# Fitting a nanobody to a Kribbella DUF4241 protein

A surface that mixes greasy side chains, charges and exposed backbone poses a chemical problem: a binder must cover the nonpolar parts without stripping water from polar groups and leaving them unpaired. A nanobody faced that problem on a DUF4241 domain-containing protein from Kribbella.

Target sequence: MSFDEWLDAEELLEQGAQHRWPERDVSTLEVVEVCHLDLATGRVVAVDPAYFHSFEDARPVVAEVAPGTYPVLLSVVAWPSTEESHRDSRAVTAATLKISDAPVARWEWLDERADGTVLGVGVDAGTACFYDASQRESLALLSEDEDRVEAALFEAADAGFAAVPDASGGTAAVFIGCGMGDGFYPIRIGRDASDRVAMVMIDLELLNHSTGRVDPASNRT

Starting nanobody: QVQLVESGGGLVQAGGSLRLSCAASGRSFDHYNMGWFRQAPGKERESVAAITNILFIKHYADSVKGRFTISRDNSKNTVYLQMNSLKPEDTAVYYCAATRSFDVEKEEYYIYWGQGTQVTVSS

This is the structural model for those sequences.
């Protein structure tokens, strides 16, 4: 299937937008800054944390940006909660690394090829993450502590994210709970008018299963 | 770690109904997609029905579509299979299983399995 049928990236960032579903009540989209990520070299990697042990640490850098500390945004689909459904009333549909405040002039799929294939995150532990390429060895060492990794994976699945500290007290990695579970999730790059990276987004697919937008004017009181 | 226990199997006449339950132990039940599989004597195990977490998207084998209904209650850590208009060819051991994969029809992606419950449909 072509990703051309997926929602525009802007729709994943539209705070307060409401959507219909085949089997659920109308949802509200919440865009939340959940933490900051330290990019000591500015070389962004996105991967399932289950692969931290892999000797194939030459995972593609998905973006190169200026070194710095950048906000991580979650796009959260929120349904009305009840006692029976409060545990499953929220799920992450996108995770976005915000590189600058410049308006995004265009979005593109990362490394889109002529056959429609793109780069993304293969997820086998229900979790994706962002980190700076310089954190590879420290995260590989962290992953030897299986209890600590399992706790971080559970926290990400339960709360939507988990920030993993480095030795200096900064954030070495941000784990993202994939509400759709295991699968392949493409990356979108948002570029400003000068063609510089403004946003790096993992599209977690969830909102594409909605059946339509609710017109805000029709819901006004 | 999740343990799955099926119940509700038994002997029923053709045209009858049964409701299978699968109780899960553990707080992480609501992190998994759930499936029902069956294995008749001398046959390979096959997917019967599945339900995703979060979106509650349902999948059914063609042979049971319109007769079987899958549902889940995350507050009770339970998944159900309502089987109506039962036929002798529905006779099998029925297994509940859990996966993190969105590809819920592929048996190889299921990581936790129950012990099974026998369903026998007499003519």
């Amino acid at each position: 299937m072509s990703f051309d049928e997926w929602l525009d990236a802007e729709e994943l960032l539209e705070q307060g937008a409401q959507h219909r579903w085949p089997e659920r009540d109308v949802s509200t989209l919440e865009v939340v800054e959940v933490c900051h990520l330290d990019l000591a070299t500015g070389r962004v990697v996105a991967v399932d944390p289950a692969y931290f042990h892999s000797f194939e640490d030459a995972r593609p850098v998905v973006a190169e940006v200026a070194p710095g500390t950048y906000p991580v945004l979650l796009s959260v689909v929120a349904w009305p909660s009840t006692e029976e459904s409060h545990r499953d009333s929220r799920a992450v549909t996108a995770a976005t690394l915000k590189i600058s405040d410049a308006p995004v002039a265009r979005w593109e799929w990362l490394d889109e090829r002529a056959d429609g294939t793109v780069l993304g995150v293969g997820v086998d532990a229900g979790t994706a993450c962002f980190y700076d390429a310089s954190q590879r060895e420290s995260l590989a060492l962290l992953s030897e502590d299986e209890d600590r990794v399992e706790a971080a994976l559970f926290e990400a699945a339960d709360a939507g994210f988990a920030a993993v500290p480095d030795a200096s007290g900064g954030t070495a990695a941000v784990f993202i709970g994939c509400g759709m579970g295991d699968g392949f999730y493409p990356i979108r790059i948002g570029r400003d008018a000068s063609d510089r990276v403004a946003m790096v987004m993992i599209d977690l697919e969830l909102l594409n299963h909605s059946t339509g937008r609710v017109d805000p004017a029709s819901n006004r009181t | 770690q999740v343990q799955l226990v099926e119940s509700g199997g038994g002997l029923v006449q053709a045209g009858g109904s049964l409701r299978l339950s699968c109780a899960a132990s553990g707080r992480s039940f609501d992190h998994y997609n759930m499936g029902w599989f069956r294995q008749a004597p001398g046959k390979e195990r096959e997917s019967v029905a599945a339900i995703t977490n979060i979106l509650f998207i349902k999948h059914y084998a063609d042979s049971v579509k319109g007769r079987f209904t899958i549902s889940r209650d995350n507050s009770k850590n339970t998944v159900y299979l309502q089987m109506n208009s039962l036929k002798p060819e529905d006779t099998a051991v029925y297994y509940c299983a859990a996966t993190r994969s969105f590809d819920v029809e592929k048996e190889e992606y299921y990581i936790y399995w129950g012990q099974g419950t026998q369903v026998t449909v007499s003519s």

All structures and binding outcomes here were computed, not measured. Numbering runs sequentially along each chain and follows no antibody scheme. Each design was made from the best one so far, the incumbent, and every swap was in the nanobody, usually in its binding loops, CDR1 to CDR3.

## Design 1: Asn33 to Asp, Leu55 to Phe, Arg100 to Gln

One swap fell in each loop. The starting nanobody could not be placed reliably on the target, so the old residues had no assignable partners. Predicted binding was reduced, and the start remained the incumbent. The variant's placement was also uncertain, leaving no contacts to explain the result.

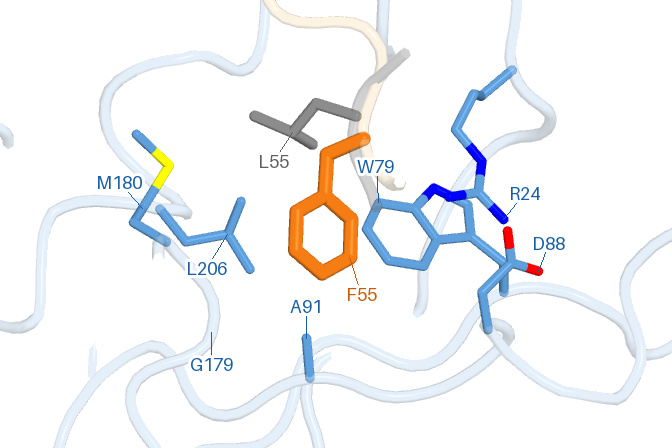
Leu55 to Phe, with the old side chain gray, the new one orange and target residues, including Arg24, Trp79 and Leu206, blue. Here and below, any dashes link polar atoms that lie close in one sampled model; the discussion ignores those that don't recur across predictions.

## Design 2: Leu55 to Glu, Phe56 to Ser, Lys58 to Glu, Ser101 to Asn

These swaps made CDR2 more polar and acidic and altered CDR3, again with no known contacts beforehand. The design was predicted to bind worse and was dropped. No dependable pose emerged to show why.

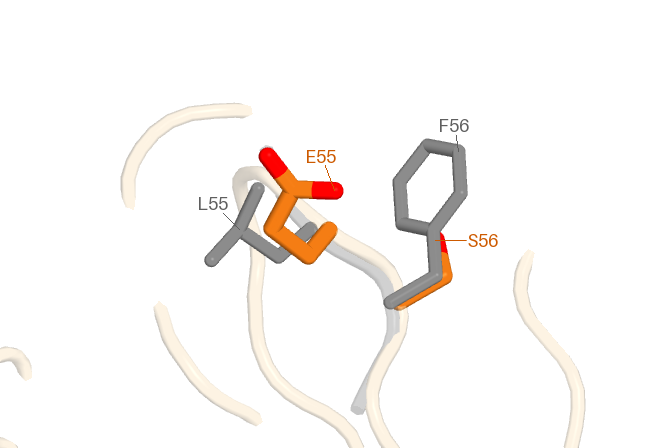
Leu55 to Glu and Phe56 to Ser, with no target residue near enough to draw.

## Design 3: Thr52 to Asp

A lone swap put a negative charge in CDR2 of the still unplaced nanobody. The modelled interface improved greatly, making this the incumbent. The nanobody now had a defined pose, yet Asp52 made no consistent contact with the target. It may have acted indirectly, by shaping the loop.

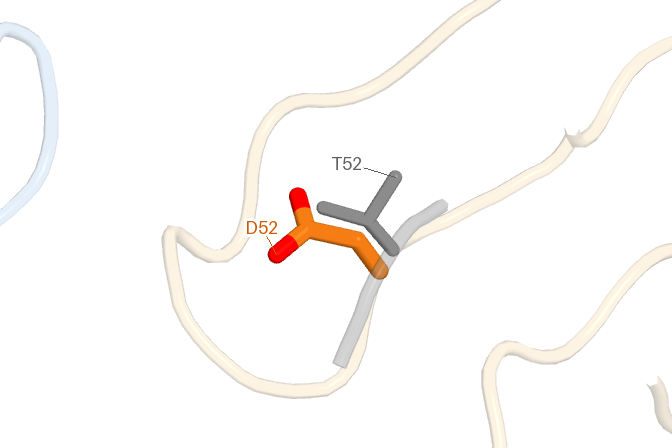
Thr52 to Asp, with no target residue within drawing range.

## Design 4: His31 to Leu, Asn33 to Ser, Phe56 to Trp, Lys106 to Glu

In CDR1, His31 had rested against target Phe154 and Ala157, while Phe56 in CDR2 lay against target Arg24. Asn33 and Lys106 had no lasting partners. Predicted binding was improved, and all four swaps were carried forward.

Leu31 kept only Ala157, Trp56 stayed on Arg24, and Ser33 and Glu106 remained unengaged. Binder Asp30 gained packing against target Arg87, while binder Ile54 lost target Leu206 and binder Arg100 lost target Asp124 and Ala125. Tryptophan's broader ring may have suited arginine's flat, charged end, but no swap was isolated.

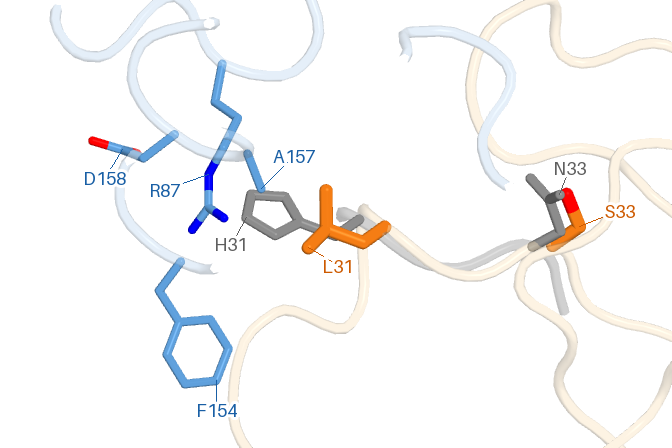
His31 to Leu and Asn33 to Ser, with target Arg87, Phe154, Ala157 and Asp158.

## Design 5: Phe102 to Tyr

Phe102 in CDR3 had sat against target Met180 and His209. With a hydroxyl added, the nanobody was predicted to bind more weakly, so design 4 stood. Tyr102 touched the same residues, so the contacts offered no explanation; perhaps the hydroxyl was partly buried without a partner.

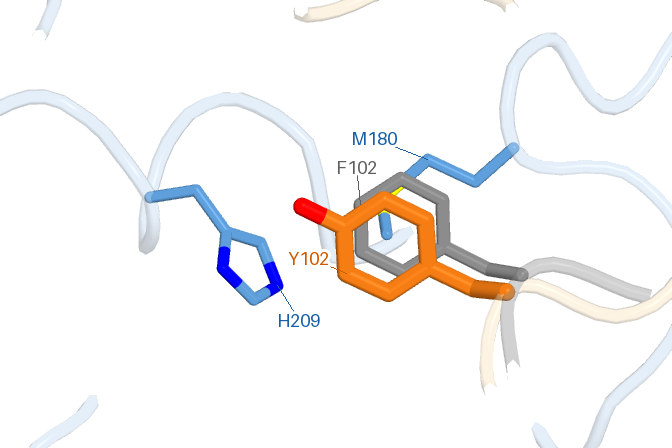
Phe102 to Tyr beside target Met180 and His209.

## Design 6: Leu55 to Thr

Leu55 in CDR2 had nestled among target Trp21, Trp79, Leu206 and His209. The modelled interface deteriorated sharply, and the swap was discarded. Thr55 reached only Trp21. Binder Ile54 and Ile57 picked up target Leu206 and Pro22, respectively, without making up the loss. Threonine was probably too short and polar for this largely hydrophobic pocket.

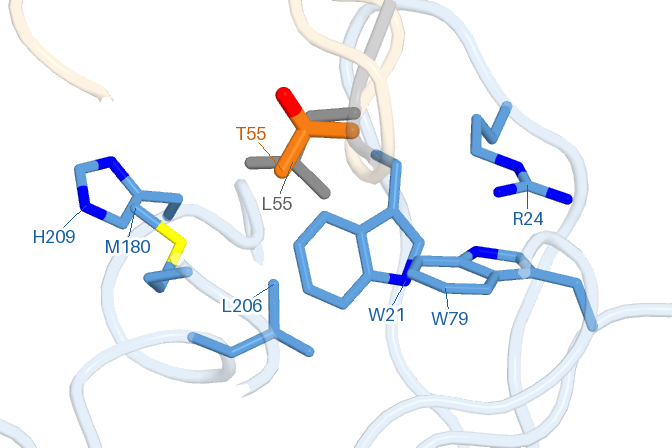
Leu55 to Thr among target residues including Trp21, Trp79, Leu206 and His209.

## Design 7: Ser28 to Asp, Asp30 to Trp, Leu55 to Met, Ser101 to His

Asp30 had formed a salt bridge with target Arg87, and Leu55 had filled its pocket. Ser28 had grazed target Arg87 and Phe154, and Ser101 target Asp182. Predicted binding fell steeply, leaving the incumbent in place. The variant had no reliable pose. Losing the bridge while disturbing the pocket was a plausible cause, though the effects could not be separated.

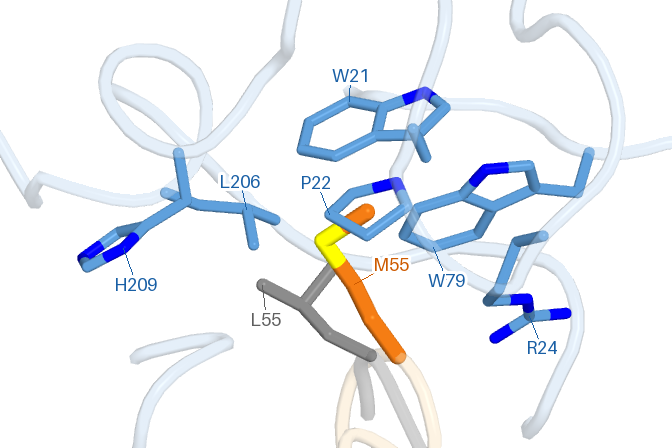
Leu55 to Met, with target residues including Trp21, Trp79 and Leu206.

## Design 8: Ile54 to Val, Arg100 to Gly, Ser101 to Thr

Ile54 in CDR2 had touched target Trp79 and Ala91, its backbone hydrogen-bonded to target Arg24. In CDR3, Arg100 had bonded backbone to backbone with target Asp182, which Ser101 brushed. This design was predicted to bind more tightly and became the incumbent.

Val54 kept Arg24 and Trp79 and traded Ala91 for target Met180 and Leu206. Gly100 preserved the backbone bond, which needs no side chain, and Thr101 lightly touched Met180 and Asp182. Binder Asn53 gained a hydrogen bond to the Met180 backbone, and binder Trp56 and Ile57 reached target Asp88 and Pro22, respectively, although binder Arg27 left target Phe154. Trimming bulk may have let the loops settle closer, but the credit belonged to the set.

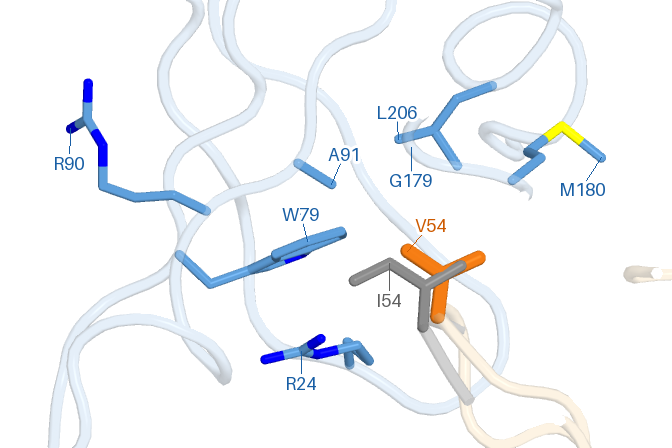
Ile54 to Val, with target residues including Arg24, Trp79, Ala91, Met180 and Leu206.

## Design 9: Ser28 to Glu, Asp30 to Trp, Leu31 to Gln

In CDR1, Ser28 had skimmed target Arg87 and Phe154, and Leu31 had met target Ala157. Asp30 had paired with Arg87, close to the like charge of target Asp88. Predicted binding was reduced, and the swaps were not kept.

Glu28 leaned on Phe154, Gln31 retained Ala157, and Trp30 spread over target Arg87, Ala157 and Asp158. Binder Asn53 shifted its bond from the backbone of target Met180 to that of Gly179. The added packing may not have repaid the lost salt bridge.

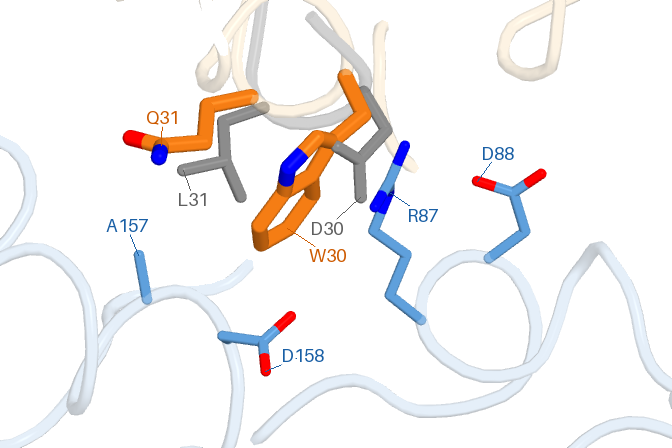
Asp30 to Trp and Leu31 to Gln, with target Arg87, Asp88, Ala157 and Asp158.

## Design 10: Asn53 to Leu, Leu55 to Met, Ile57 to Arg, Phe102 to Leu

Asn53 had bonded to target Met180, Leu55 had occupied the pocket, Ile57 had covered target Pro22 and Glu23, and Phe102 had met target Met180 and His209. The variant was predicted to bind far worse and was set aside. It could not be placed with confidence, possibly because several neighbouring supports changed together.

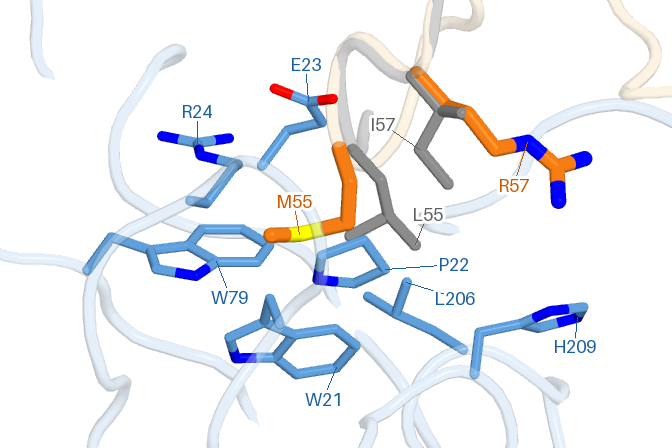
Leu55 to Met and Ile57 to Arg, with target residues including Trp21, Pro22, Glu23 and Trp79.

## Design 11: Leu31 to Thr, Val54 to Phe, Trp56 to Ile

Leu31 had contacted target Ala157, Val54 had fitted against target Trp79, Met180 and Leu206, and Trp56 had lain on target Arg24 and Asp88. Predicted binding was greatly reduced, so the incumbent stayed. No trustworthy pose remained. Crowding at position 54 and loss of the ring at 56 were both possible causes.

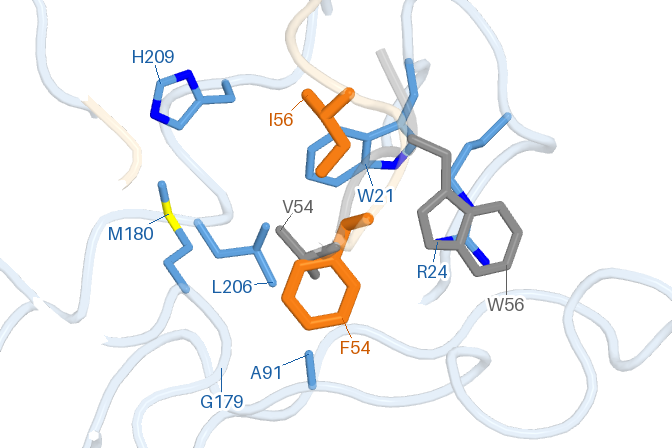
Val54 to Phe and Trp56 to Ile, with target residues including Arg24, Met180 and Leu206.

## Design 12: Ile57 to Phe, Gly100 to Tyr, Phe102 to Tyr

Ile57 had adjoined target Pro22 and Glu23, Gly100 had bonded to target Asp182, and Phe102 had touched target Met180 and His209. The design was predicted to bind much more weakly and was dropped. Its placement was uncertain. Tyr102 had already been unfavourable alone, and the other new rings may have added crowding.

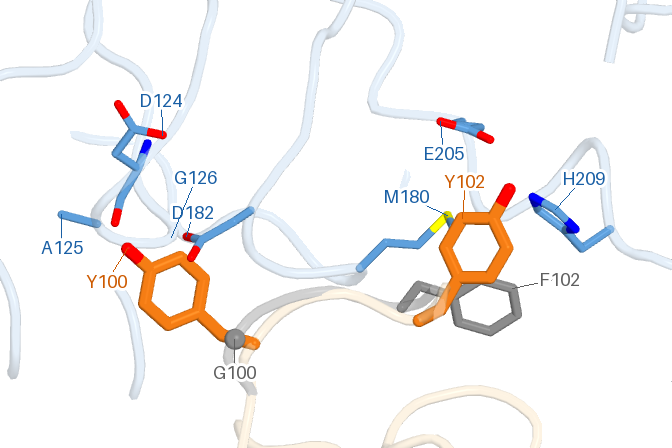
Gly100 to Tyr and Phe102 to Tyr, with target residues including Met180, Asp182 and His209.

## Design 13: Trp56 to Gly

This swap removed the CDR2 side chain that had covered target Arg24 and Asp88. The modelled interface deteriorated severely, and tryptophan was retained. The variant lost its defined pose, suggesting that the ring was an anchor, although glycine could also have loosened the loop.

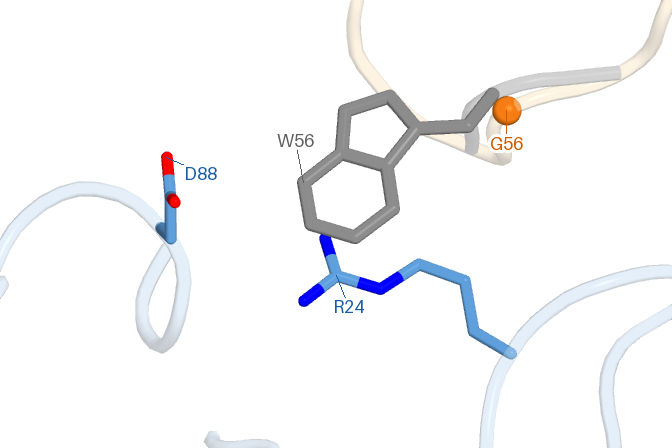
Trp56 to Gly beside target Arg24 and Asp88.

## Design 14: Asp30 to Glu, Lys58 to His, Gly100 to Asn, Phe102 to Val

Asp30 and Lys58 had formed salt bridges with target Arg87 and Glu23, respectively. Gly100 had bonded to target Asp182, and Phe102 had spanned target Met180 and His209. Predicted binding was much reduced, and the incumbent held.

Glu30 kept its bridge and Asn100 added a hydrogen bond to Asp182, but His58 made only a hydrogen bond to Glu23, and Val102 lost His209. Binder Arg27 regained target Phe154, while binder Asn53 and Val54 lost Met180 and binder Leu55 lost target Trp79. Looser central packing and the missing Glu23 bridge probably outweighed the gains.

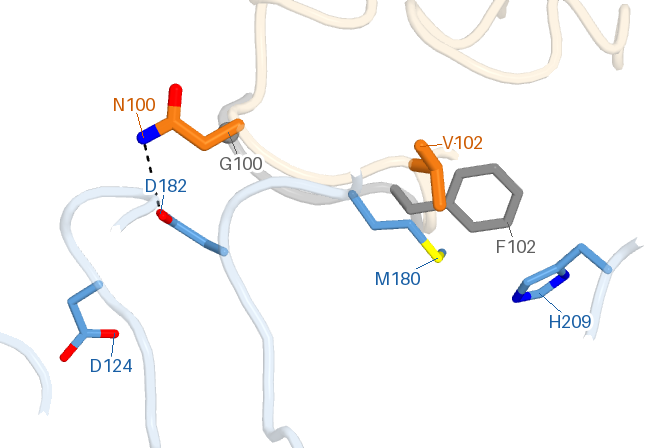
Gly100 to Asn and Phe102 to Val, with target Asp124, Met180, Asp182 and His209.

## What this target wants from a binder

Design 8 was the best overall, with a confidently modelled interface, and was predicted to bind far better than the start. It combined the swaps of designs 3, 4 and 8.

Final nanobody: QVQLVESGGGLVQAGGSLRLSCAASGRSFDLYSMGWFRQAPGKERESVAAIDNVLWIKHYADSVKGRFTISRDNSKNTVYLQMNSLKPEDTAVYYCAATGTFDVEEEEYYIYWGQGTQVTVSS

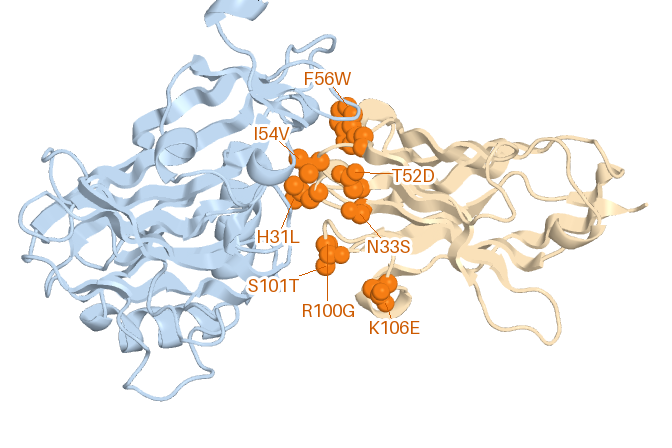
The final complex, with the target pale blue, the binder pale orange and side chains that differ from the start as orange spheres.

The predictions favoured a hydrophobic CDR2 core, with Leu55 in the pocket of target Trp21, Trp79, Leu206 and His209, and Trp56 over target Arg24 and Asp88. In CDR3, they favoured the nonpolar ring of Phe102 against target Met180 and His209. Single swaps supported each of these, as well as binder Asp52, whose contribution appeared indirect.

Less direct evidence favoured compact Val54 and Gly100, aliphatic Leu31 and Ile57, and salt bridges from binder Asp30 and Lys58 to target Arg87 and Glu23. Hydrogen bonds completed the modelled interface: binder Asn53 to the target Met180 backbone, framework Asn74 to target Asp88, and the backbones of binder Val54 and Gly100 to target Arg24 and Asp182.

The predictions argued against a short polar residue at binder position 55, removing the side chain at 56, or adding a hydroxyl at 102. More tentatively, they disfavoured large rings at 54 or 100 and giving up either salt bridge.